# Fitting a minibinder to a PTS sugar transporter

How does a small helical protein grip a surface that is partly oily and partly charged? Nonpolar side chains gain from being covered, whereas charged and polar groups need a partner for any water they give up. This site, on a PTS sugar transporter protein from Bacillales, poses both problems: valine, leucine and isoleucine lie close to lysines and other polar residues.

The target sequence: MVLNKSLAKVVVEINETANKFQSSIVIKTDDKTIDAKSILGLTYTVLNSQSFQVEIHGEDEEGAKRAMSHVFWKNNLPIELV

The starting design, a 90-residue minibinder: NLEKEMIKLFEELLKELEKLDDSEDAKIIKYFVKTFYKEFQSFVKYFERRKRHHDDDDDDEDDEDIEEEYEIYSKAFKLLKELVKEVKND

Here is the predicted structure of the unmutated complex.
Amino acid sequence: MVLNKSLAKVVVEINETANKFQSSIVIKTDDKTIDAKSILGLTYTVLNSQSFQVEIHGEDEEGAKRAMSHVFWKNNLPIELV
Amino acid sequence: NLEKEMIKLFEELLKELEKLDDSEDAKIIKYFVKTFYKEFQSFVKYFERRKRHHDDDDDDEDDEDIEEEYEIYSKAFKLLKELVKEVKND
């Protein structure tokens, strides 16, 4: 794993966004399912994956879906809401 | 023991964070490291509570899981140290 300043900034932005919401925010890749609110899991996922399926469930899920789509798009990361 | 060693390493890293300037990069790295440490502290607290409630059965799986998680944090800590060095050299 290689962690640099650029990647750390992306991870922080996604993690901060996820933590604004009460909804469960789960990122799925081919080999892992991780909690977007966990900085360890999110770092691993962003370092090792090029595509992301994101599941969001909760009272504020509509706001969370919009915010997560925006932050991934801003950072040139493809996202699929499932 | 592993948890004591990791706590010492995180405390040293936090002291290095105090030396960082006010740049945007430094603020982001401080947030990243502090959030990581908070997650580690929650992990330690969770498994200490499990140990107190599970003394009846010797369950090697619980001990192995704890050690594996500490190994993951130890590897991540090495990456965090290198990241802090990079920020300090800017």

Nothing here is measured; all structures and binding outcomes are computational predictions.

The binder meets the target with its second and third helices. Each variant is made from, and compared with, the best design so far, which we call the reference. Mutations are always in the binder.

## 1. I72P and L80E

In the binder's third helix, I72 rests on target L40, and L80 grazes target L3. Does the I72P, L80E variant lose affinity?

Yes, the predicted loss is large, and no reliable bound arrangement emerges. Proline tends to break helices, and glutamate puts charge in a nonpolar position, so either could be responsible. The starting design remains the reference.

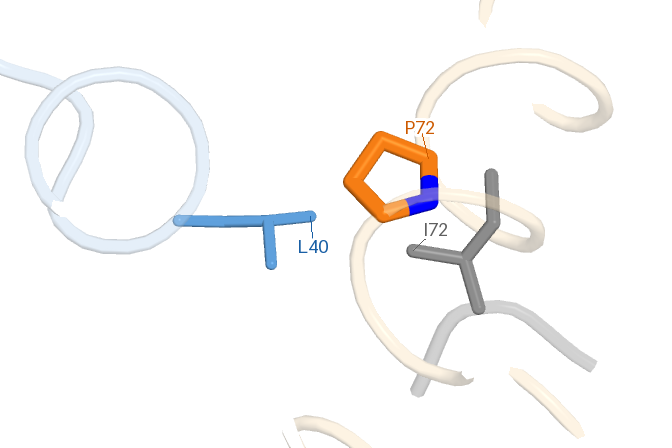
I72P beside target L40, with the variant laid onto the earlier design's pose; in close-ups the old side chain is gray, the new one orange and target residues blue. Each close-up shows one of several predicted models, with close polar atoms joined by dashes; the text goes by what most predictions agree on, which may be fewer bonds.

## 2. D25Q

D25, in the binder's second helix, forms salt bridges with target K5 and K9. Does D25Q weaken the interaction?

Yes, it is predicted to weaken it greatly, leaving the binder's placement uncertain. Glutamine can hydrogen-bond but is neutral, which suggests that these lysines need a negative partner here. We keep D25.

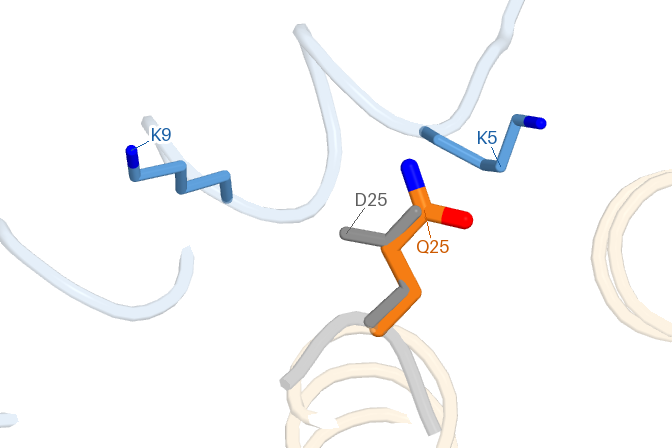
D25Q with target K5 and K9.

## 3. T35S and V87I

The binder's T35, in the second helix, touches target I39, while V87, in the third, touches target K5. How does the T35S, V87I variant compare with the reference?

It outperforms it in predicted affinity, and both mutations are carried forward. Each new residue keeps its old partner. Binder Y73 now reaches target Y44, binder E39 touches target L40, and binder E69 pairs with target K32, although contacts with target E16 and L3 lapse. Removing one methyl group and adding another may settle the helices better, but we cannot divide the credit.

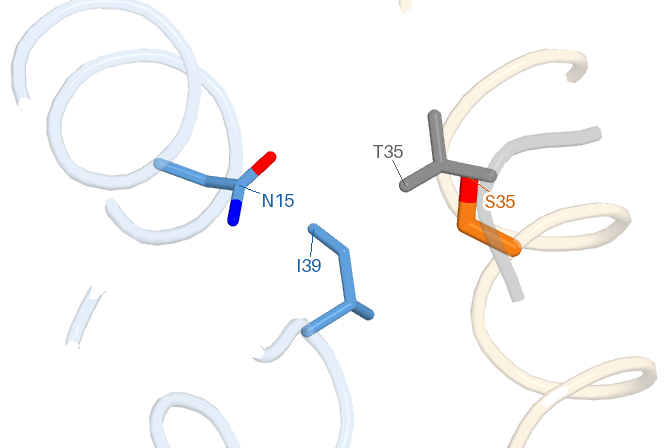
T35S with target N15 and I39.

## 4. E61A

The binder's E61, early in the third helix, has no lasting contact with the target. Does the E61A variant hold on more tightly?

Seemingly not; its computed grip stays similar. Alanine makes no contact either, so this charge probably contributes little. The reference stands.

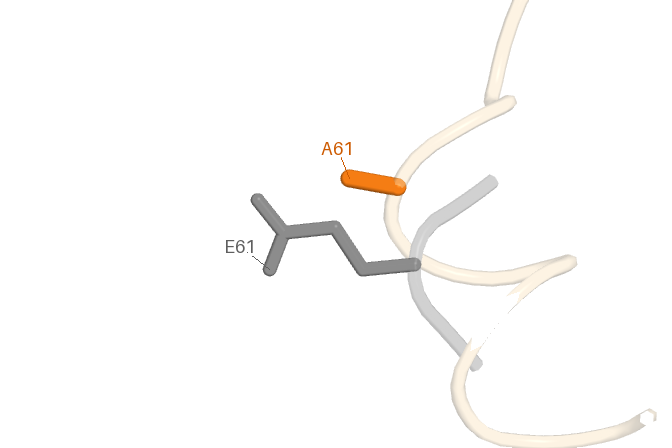
E61A, with no target residue close enough to draw.

## 5. F32H

F32, in the binder's second helix, lies against target L3, A8, V11, V12 and I39. Does the F32H variant lose affinity?

Yes, the modelled affinity falls sharply, and no convincing complex forms. Histidine keeps a flat ring, but its nitrogens want hydrogen bonds that these nonpolar side chains cannot offer, a likely cause. F32 stays.

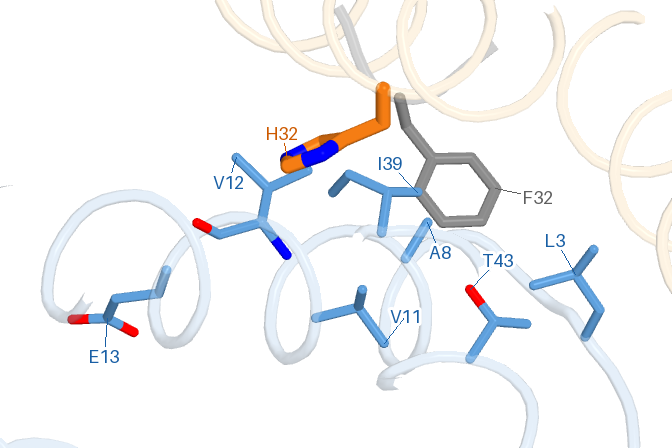
F32H laid onto the earlier design's pose, with target L3, A8, V11, V12, E13, I39 and T43.

## 6. D25E and E86Q

Binder D25 pairs with target K5 and K9, and E86, in the third helix, only brushes target K5. Do D25E and E86Q weaken the interaction?

Yes, by a large predicted margin, and both are dropped. E25 keeps the bridge to target K5 but leaves K9, while Q86 skims target V2 through K5. Binder E39 also loses its packing against target I39 and L40. Reach may matter as well as charge at position 25, though E86Q clouds that inference.

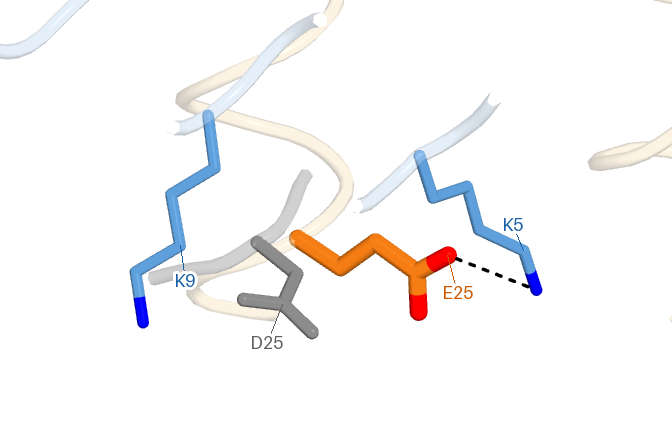
D25E with target K5 and K9.

## 7. I28Y and F36Y

Along the binder's second helix, I28 contacts target K9 and V12, and F36 covers target I39, L40 and T43. Where does the I28Y, F36Y variant stand against the reference?

It falls far short in the prediction, with no dependable docking, and is set aside. A ring at 28 may crowd the interface, or a hydroxyl at 36 may be buried without a partner.

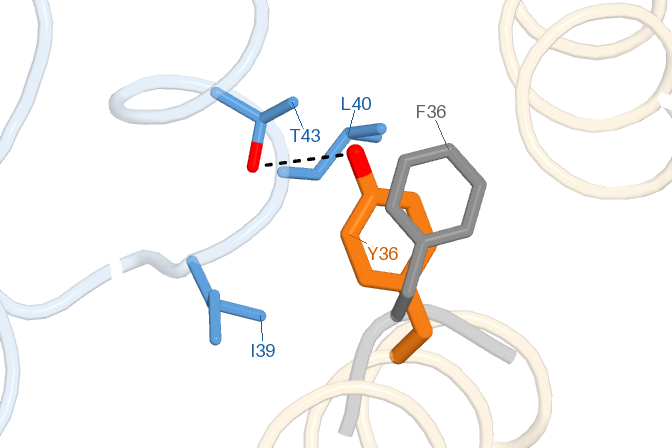
F36Y with target I39, L40 and T43.

## 8. Y73K

Y73, in the binder's third helix, lies on target L40 and Y44. Does the Y73K variant hold on more tightly?

Seemingly not; its predicted grip loosens, so Y73 stays. Lysine still touches target L40 but leaves Y44. Despite some new contacts elsewhere, binder D25 loses its bridge to target K5, and binder F36 and E39 stop packing on target I39. A flexible, charged chain probably supports this patch less well than a ring.

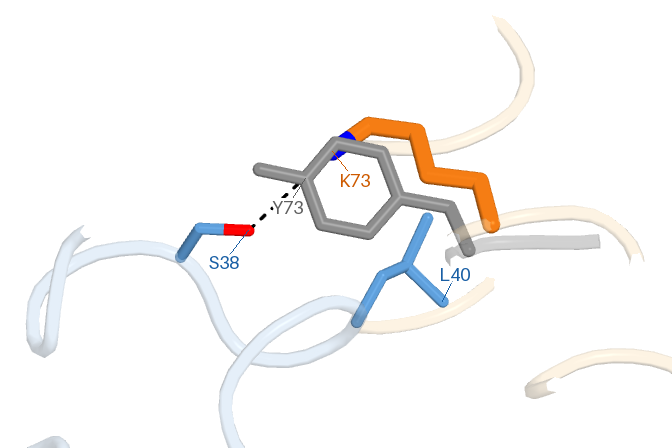
Y73K with target S38 and L40, the old binder laid onto the new pose.

## 9. F32L

Return to the binder's F32 and its nonpolar neighbours, target L3, A8, V11, V12 and I39. Does the F32L variant lose affinity?

No, it gains predicted affinity and becomes the reference. Leucine touches only target A8, V12 and I39. Binder I28 shifts from target V12 to A8, and binder Y31 gains packing on target N15 and a hydrogen bond to the backbone of E16. Binder D25 gives up its bridge to target K9, so that pairing appears dispensable. Unlike histidine, leucine is wholly nonpolar, and its smaller size may let the helix seat better than phenylalanine does.

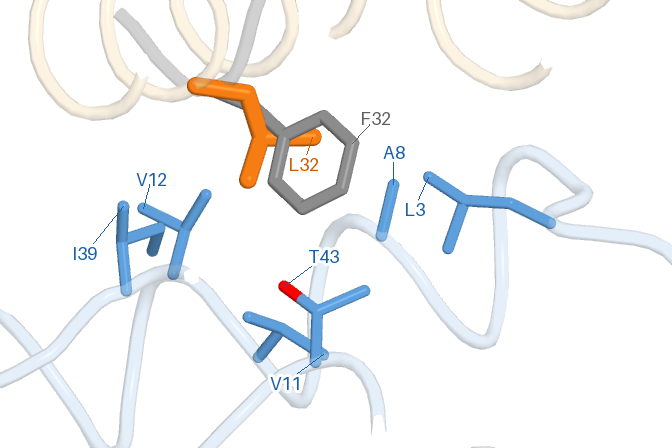
F32L with target L3, A8, V11, V12, I39 and T43.

## 10. D57G and I72L

In the binder's third helix, D57 has no regular target partner, and I72 sits on target L40. Do D57G and I72L weaken the interaction?

No, the modelled interaction tightens, and both are carried forward. G57 makes no contact, but L72 touches target L40 and Y44, and the backbones of binder L72 and A76 now hydrogen-bond to that tyrosine. Binder I28 also regains target V12. Leucine's different branching may allow a closer approach, although its effect is not separated from that of D57G.

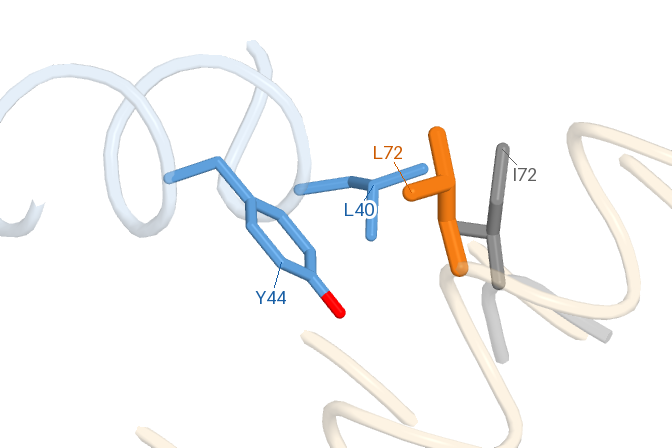
I72L with target L40 and Y44.

## 11. D59S and E82N

Neither D59 nor E82, both in the binder's third helix, steadily touches the target. How does the D59S, E82N variant compare?

It matches the reference closely in predicted affinity and does not replace it. The new residues also stay clear of the target, which probably explains why losing these charges matters little.

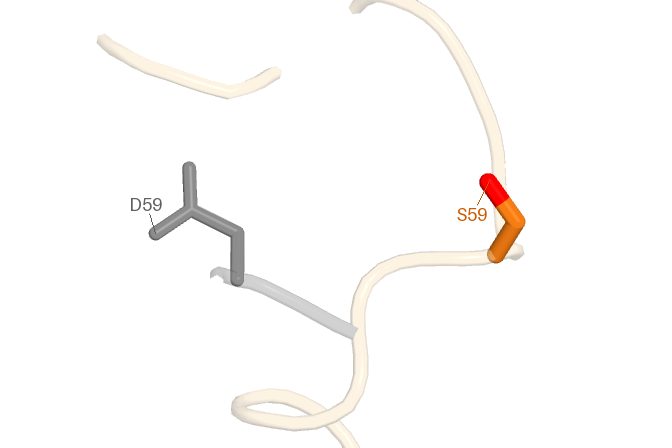
D59S, with the old binder laid onto the new pose and no target residue near enough to draw.

## 12. I28N

The binder's I28 now spans target A8, K9 and V12. Does the I28N variant hold on more tightly?

Seemingly not; the computed grip is much the same, and we keep I28. Asparagine retains target K9 and V12, while binder L32 picks up target V11. Lying beside a lysine, this position may be exposed enough to accept a compact polar group.

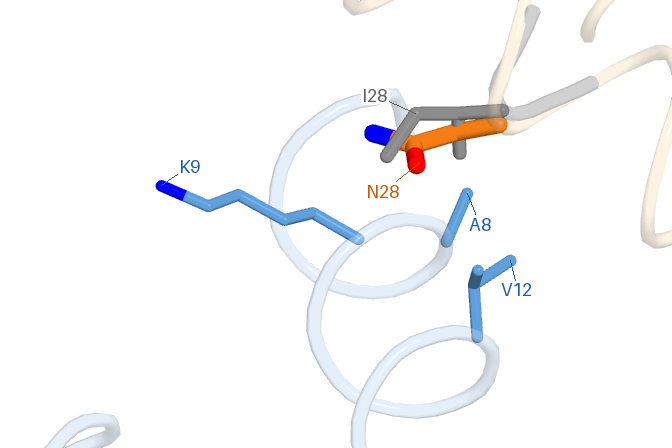
I28N with target A8, K9 and V12.

## 13. R50K and A76L

R50, in the binder's second helix, makes no steady target contact, whereas the backbone of A76, in the third, hydrogen-bonds to target Y44. Does the R50K, A76L variant lose affinity?

Yes, predicted affinity is lost, and neither mutation is kept. K50 stays out of contact. L76 touches target L40 and binder L79 reaches target M1, but the backbone bonds from positions 72 and 76 to target Y44 disappear. That makes A76L the likelier cause.

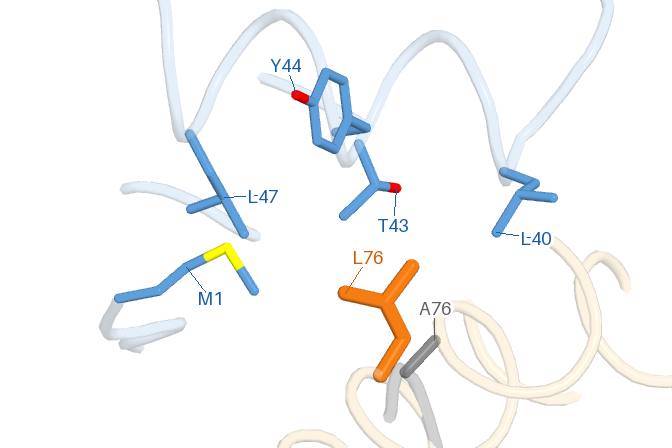
A76L with target M1, L40, T43, Y44 and L47.

## 14. A76L

Now consider binder A76, with its backbone bond to target Y44, on its own. Does A76L weaken the interaction?

Yes, it weakens the predicted interaction without any help from R50K, so A76 stays. The same contacts with target L40 and M1 appear, and the same backbone bonds vanish. The larger side chain probably holds the helix away from the tyrosine, costing more than its packing returns.

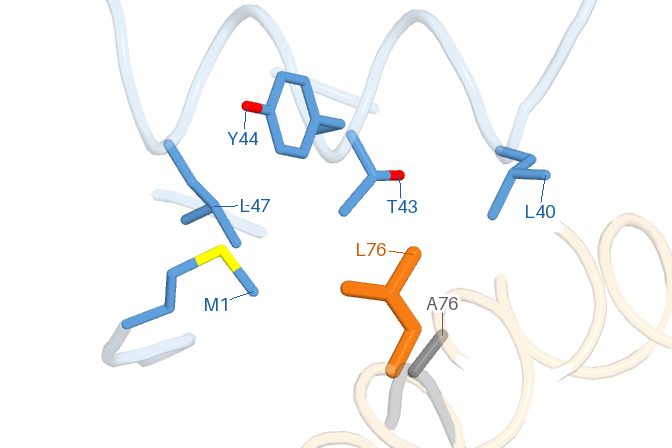
A76L as a single mutation, with target M1, L40, T43, Y44 and L47.

## 15. A76L and E86S

Binder A76 bonds to target Y44, while E86 lightly touches target N4 and K5. How does the A76L, E86S variant compare with the reference?

It falls short in modelled affinity and is dropped. L76 now meets target T43, and S86 has no steady partner. The backbone bonds to target Y44 are again missing, as is the bond from binder E39 to the backbone of target L40. Crowding at 76 remains a plausible explanation.

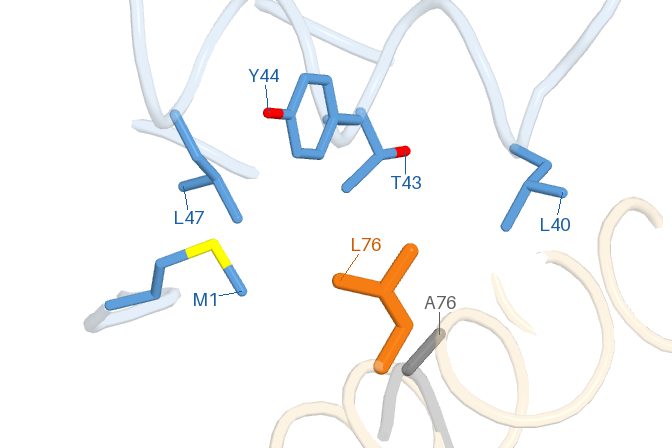
A76L in the variant with E86S, beside target M1, L40, T43, Y44 and L47.

## 16. D25Q and Y31L

Binder D25 pairs with target K5. Farther along the second helix, Y31 lies over target V12, N15 and E16 and hydrogen-bonds to N15. Does the D25Q, Y31L variant hold on more tightly?

Seemingly not; its predicted grip loosens drastically, with no trustworthy placement, and the reference stands. Leucine cannot supply tyrosine's hydrogen bond, but D25Q alone was already very damaging, so we learn little about Y31.

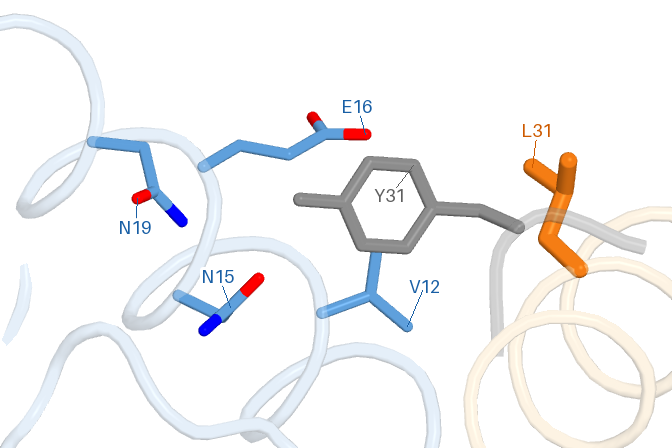
Y31L with target V12, N15, E16 and N19.

## 17. F36A and K38D

Binder F36 covers target I39, L40 and T43, while nearby binder K38 has no lasting target contact. Does the F36A, K38D variant lose affinity?

Yes, a great deal in the prediction, and both mutations are discarded. A36 reaches only target L40, and D38 makes no steady contact. Binder Y31 also loses target N15, while new contacts form around target L40 and Y44. Removing the ring probably leaves a gap, though the charge reversal could contribute.

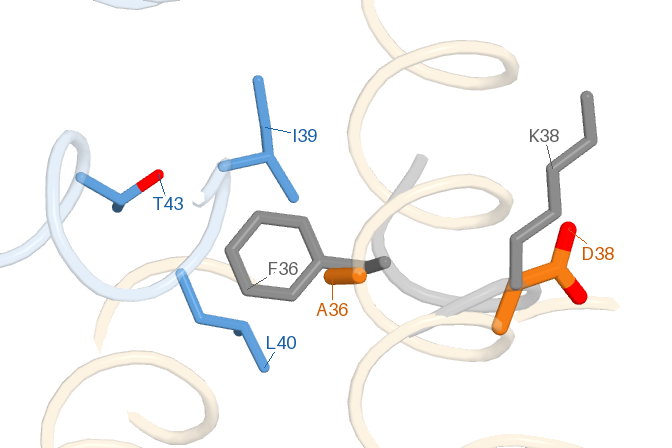
F36A and K38D with target I39, L40 and T43.

## 18. K51A and E86S

K51, in the binder's second helix, stays clear of the target, and binder E86 just brushes target N4 and K5. Do K51A and E86S weaken the interaction?

No, the computed interaction is essentially unaffected, and the reference is unchanged. Neither new residue holds a target contact, suggesting that the glancing touch of E86 is worth little.

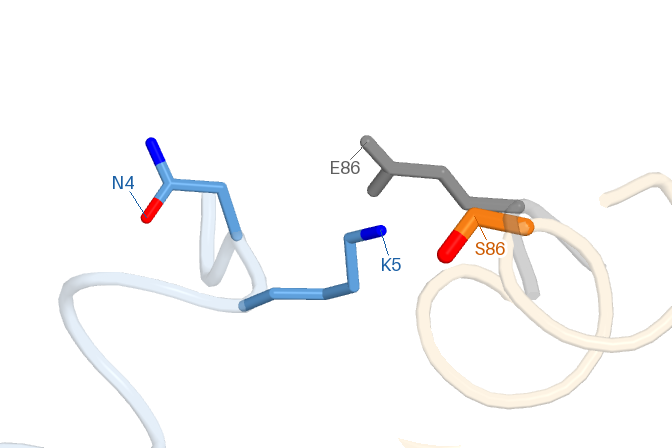
E86S with target N4 and K5.

## 19. L32A and L83A

Binder L32 fits against target A8, V12 and I39, and L83, in the third helix, against target L3, N4 and K5. How does the L32A, L83A variant compare?

It falls far short in predicted affinity, yields no credible bound structure, and is dropped. Shortening both leucines probably strips away too much nonpolar packing, although we cannot say which matters more.

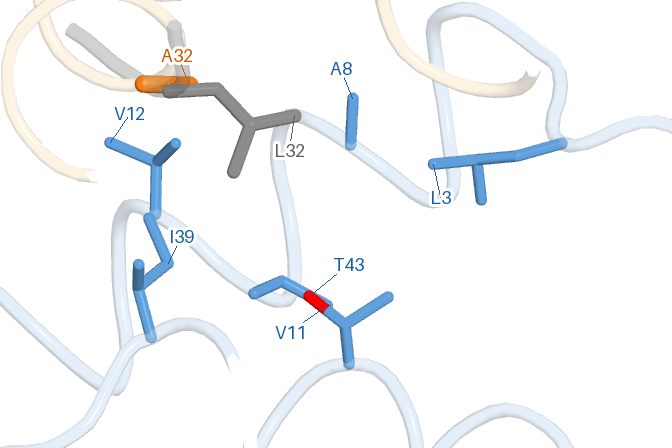
L32A with target L3, A8, V11, V12, I39 and T43.

## What does this target want from a binder?

The best design is variant 10, carrying F32L, T35S, D57G, I72L and V87I. It is predicted to bind far better than the starting design, and its interface is modelled with confidence.

Its sequence: NLEKEMIKLFEELLKELEKLDDSEDAKIIKYLVKSFYKEFQSFVKYFERRKRHHDDGDDDEDDEDIEEEYELYSKAFKLLKELVKEIKND

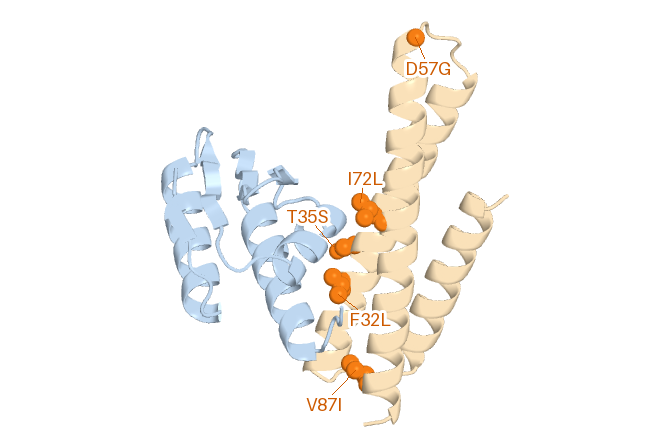
The whole final complex, with the target pale blue, the binder pale orange and side chains that differ from the start as orange spheres.

The predictions favor a well-fitted nonpolar centre. At binder position 32, facing target A8, V12 and I39, leucine does better than phenylalanine, and histidine does far worse. Binder F36 covers target I39, L40 and T43, with S35 alongside, while L83 and I87 pack near the target's N-terminus. The evidence for these last positions comes from paired mutations.

Around target L40 and Y44, the predictions favor leucine at binder position 72, an aromatic ring at 73 and a small residue at 76, which appears to leave room for backbone hydrogen bonds to the tyrosine.

Among the polar contacts, aspartate at binder position 25, facing target K5, has the clearest support. The best design also pairs binder D90 with that lysine, bonds binder Y31 to target N15, and bonds binder E39 to target S38 and the backbone of I39 and L40, though none of these is tested alone. Binder position 28 accepts isoleucine or asparagine, and the tested changes at 51, 59, 61 and 82 matter little.

The predictions argue against neutralizing binder D25, placing polar groups in the nonpolar centre, trimming its large side chains to alanine, or adding bulk at 76. On this surface, an extra contact seems useful only when the neighbouring contacts can stay in place.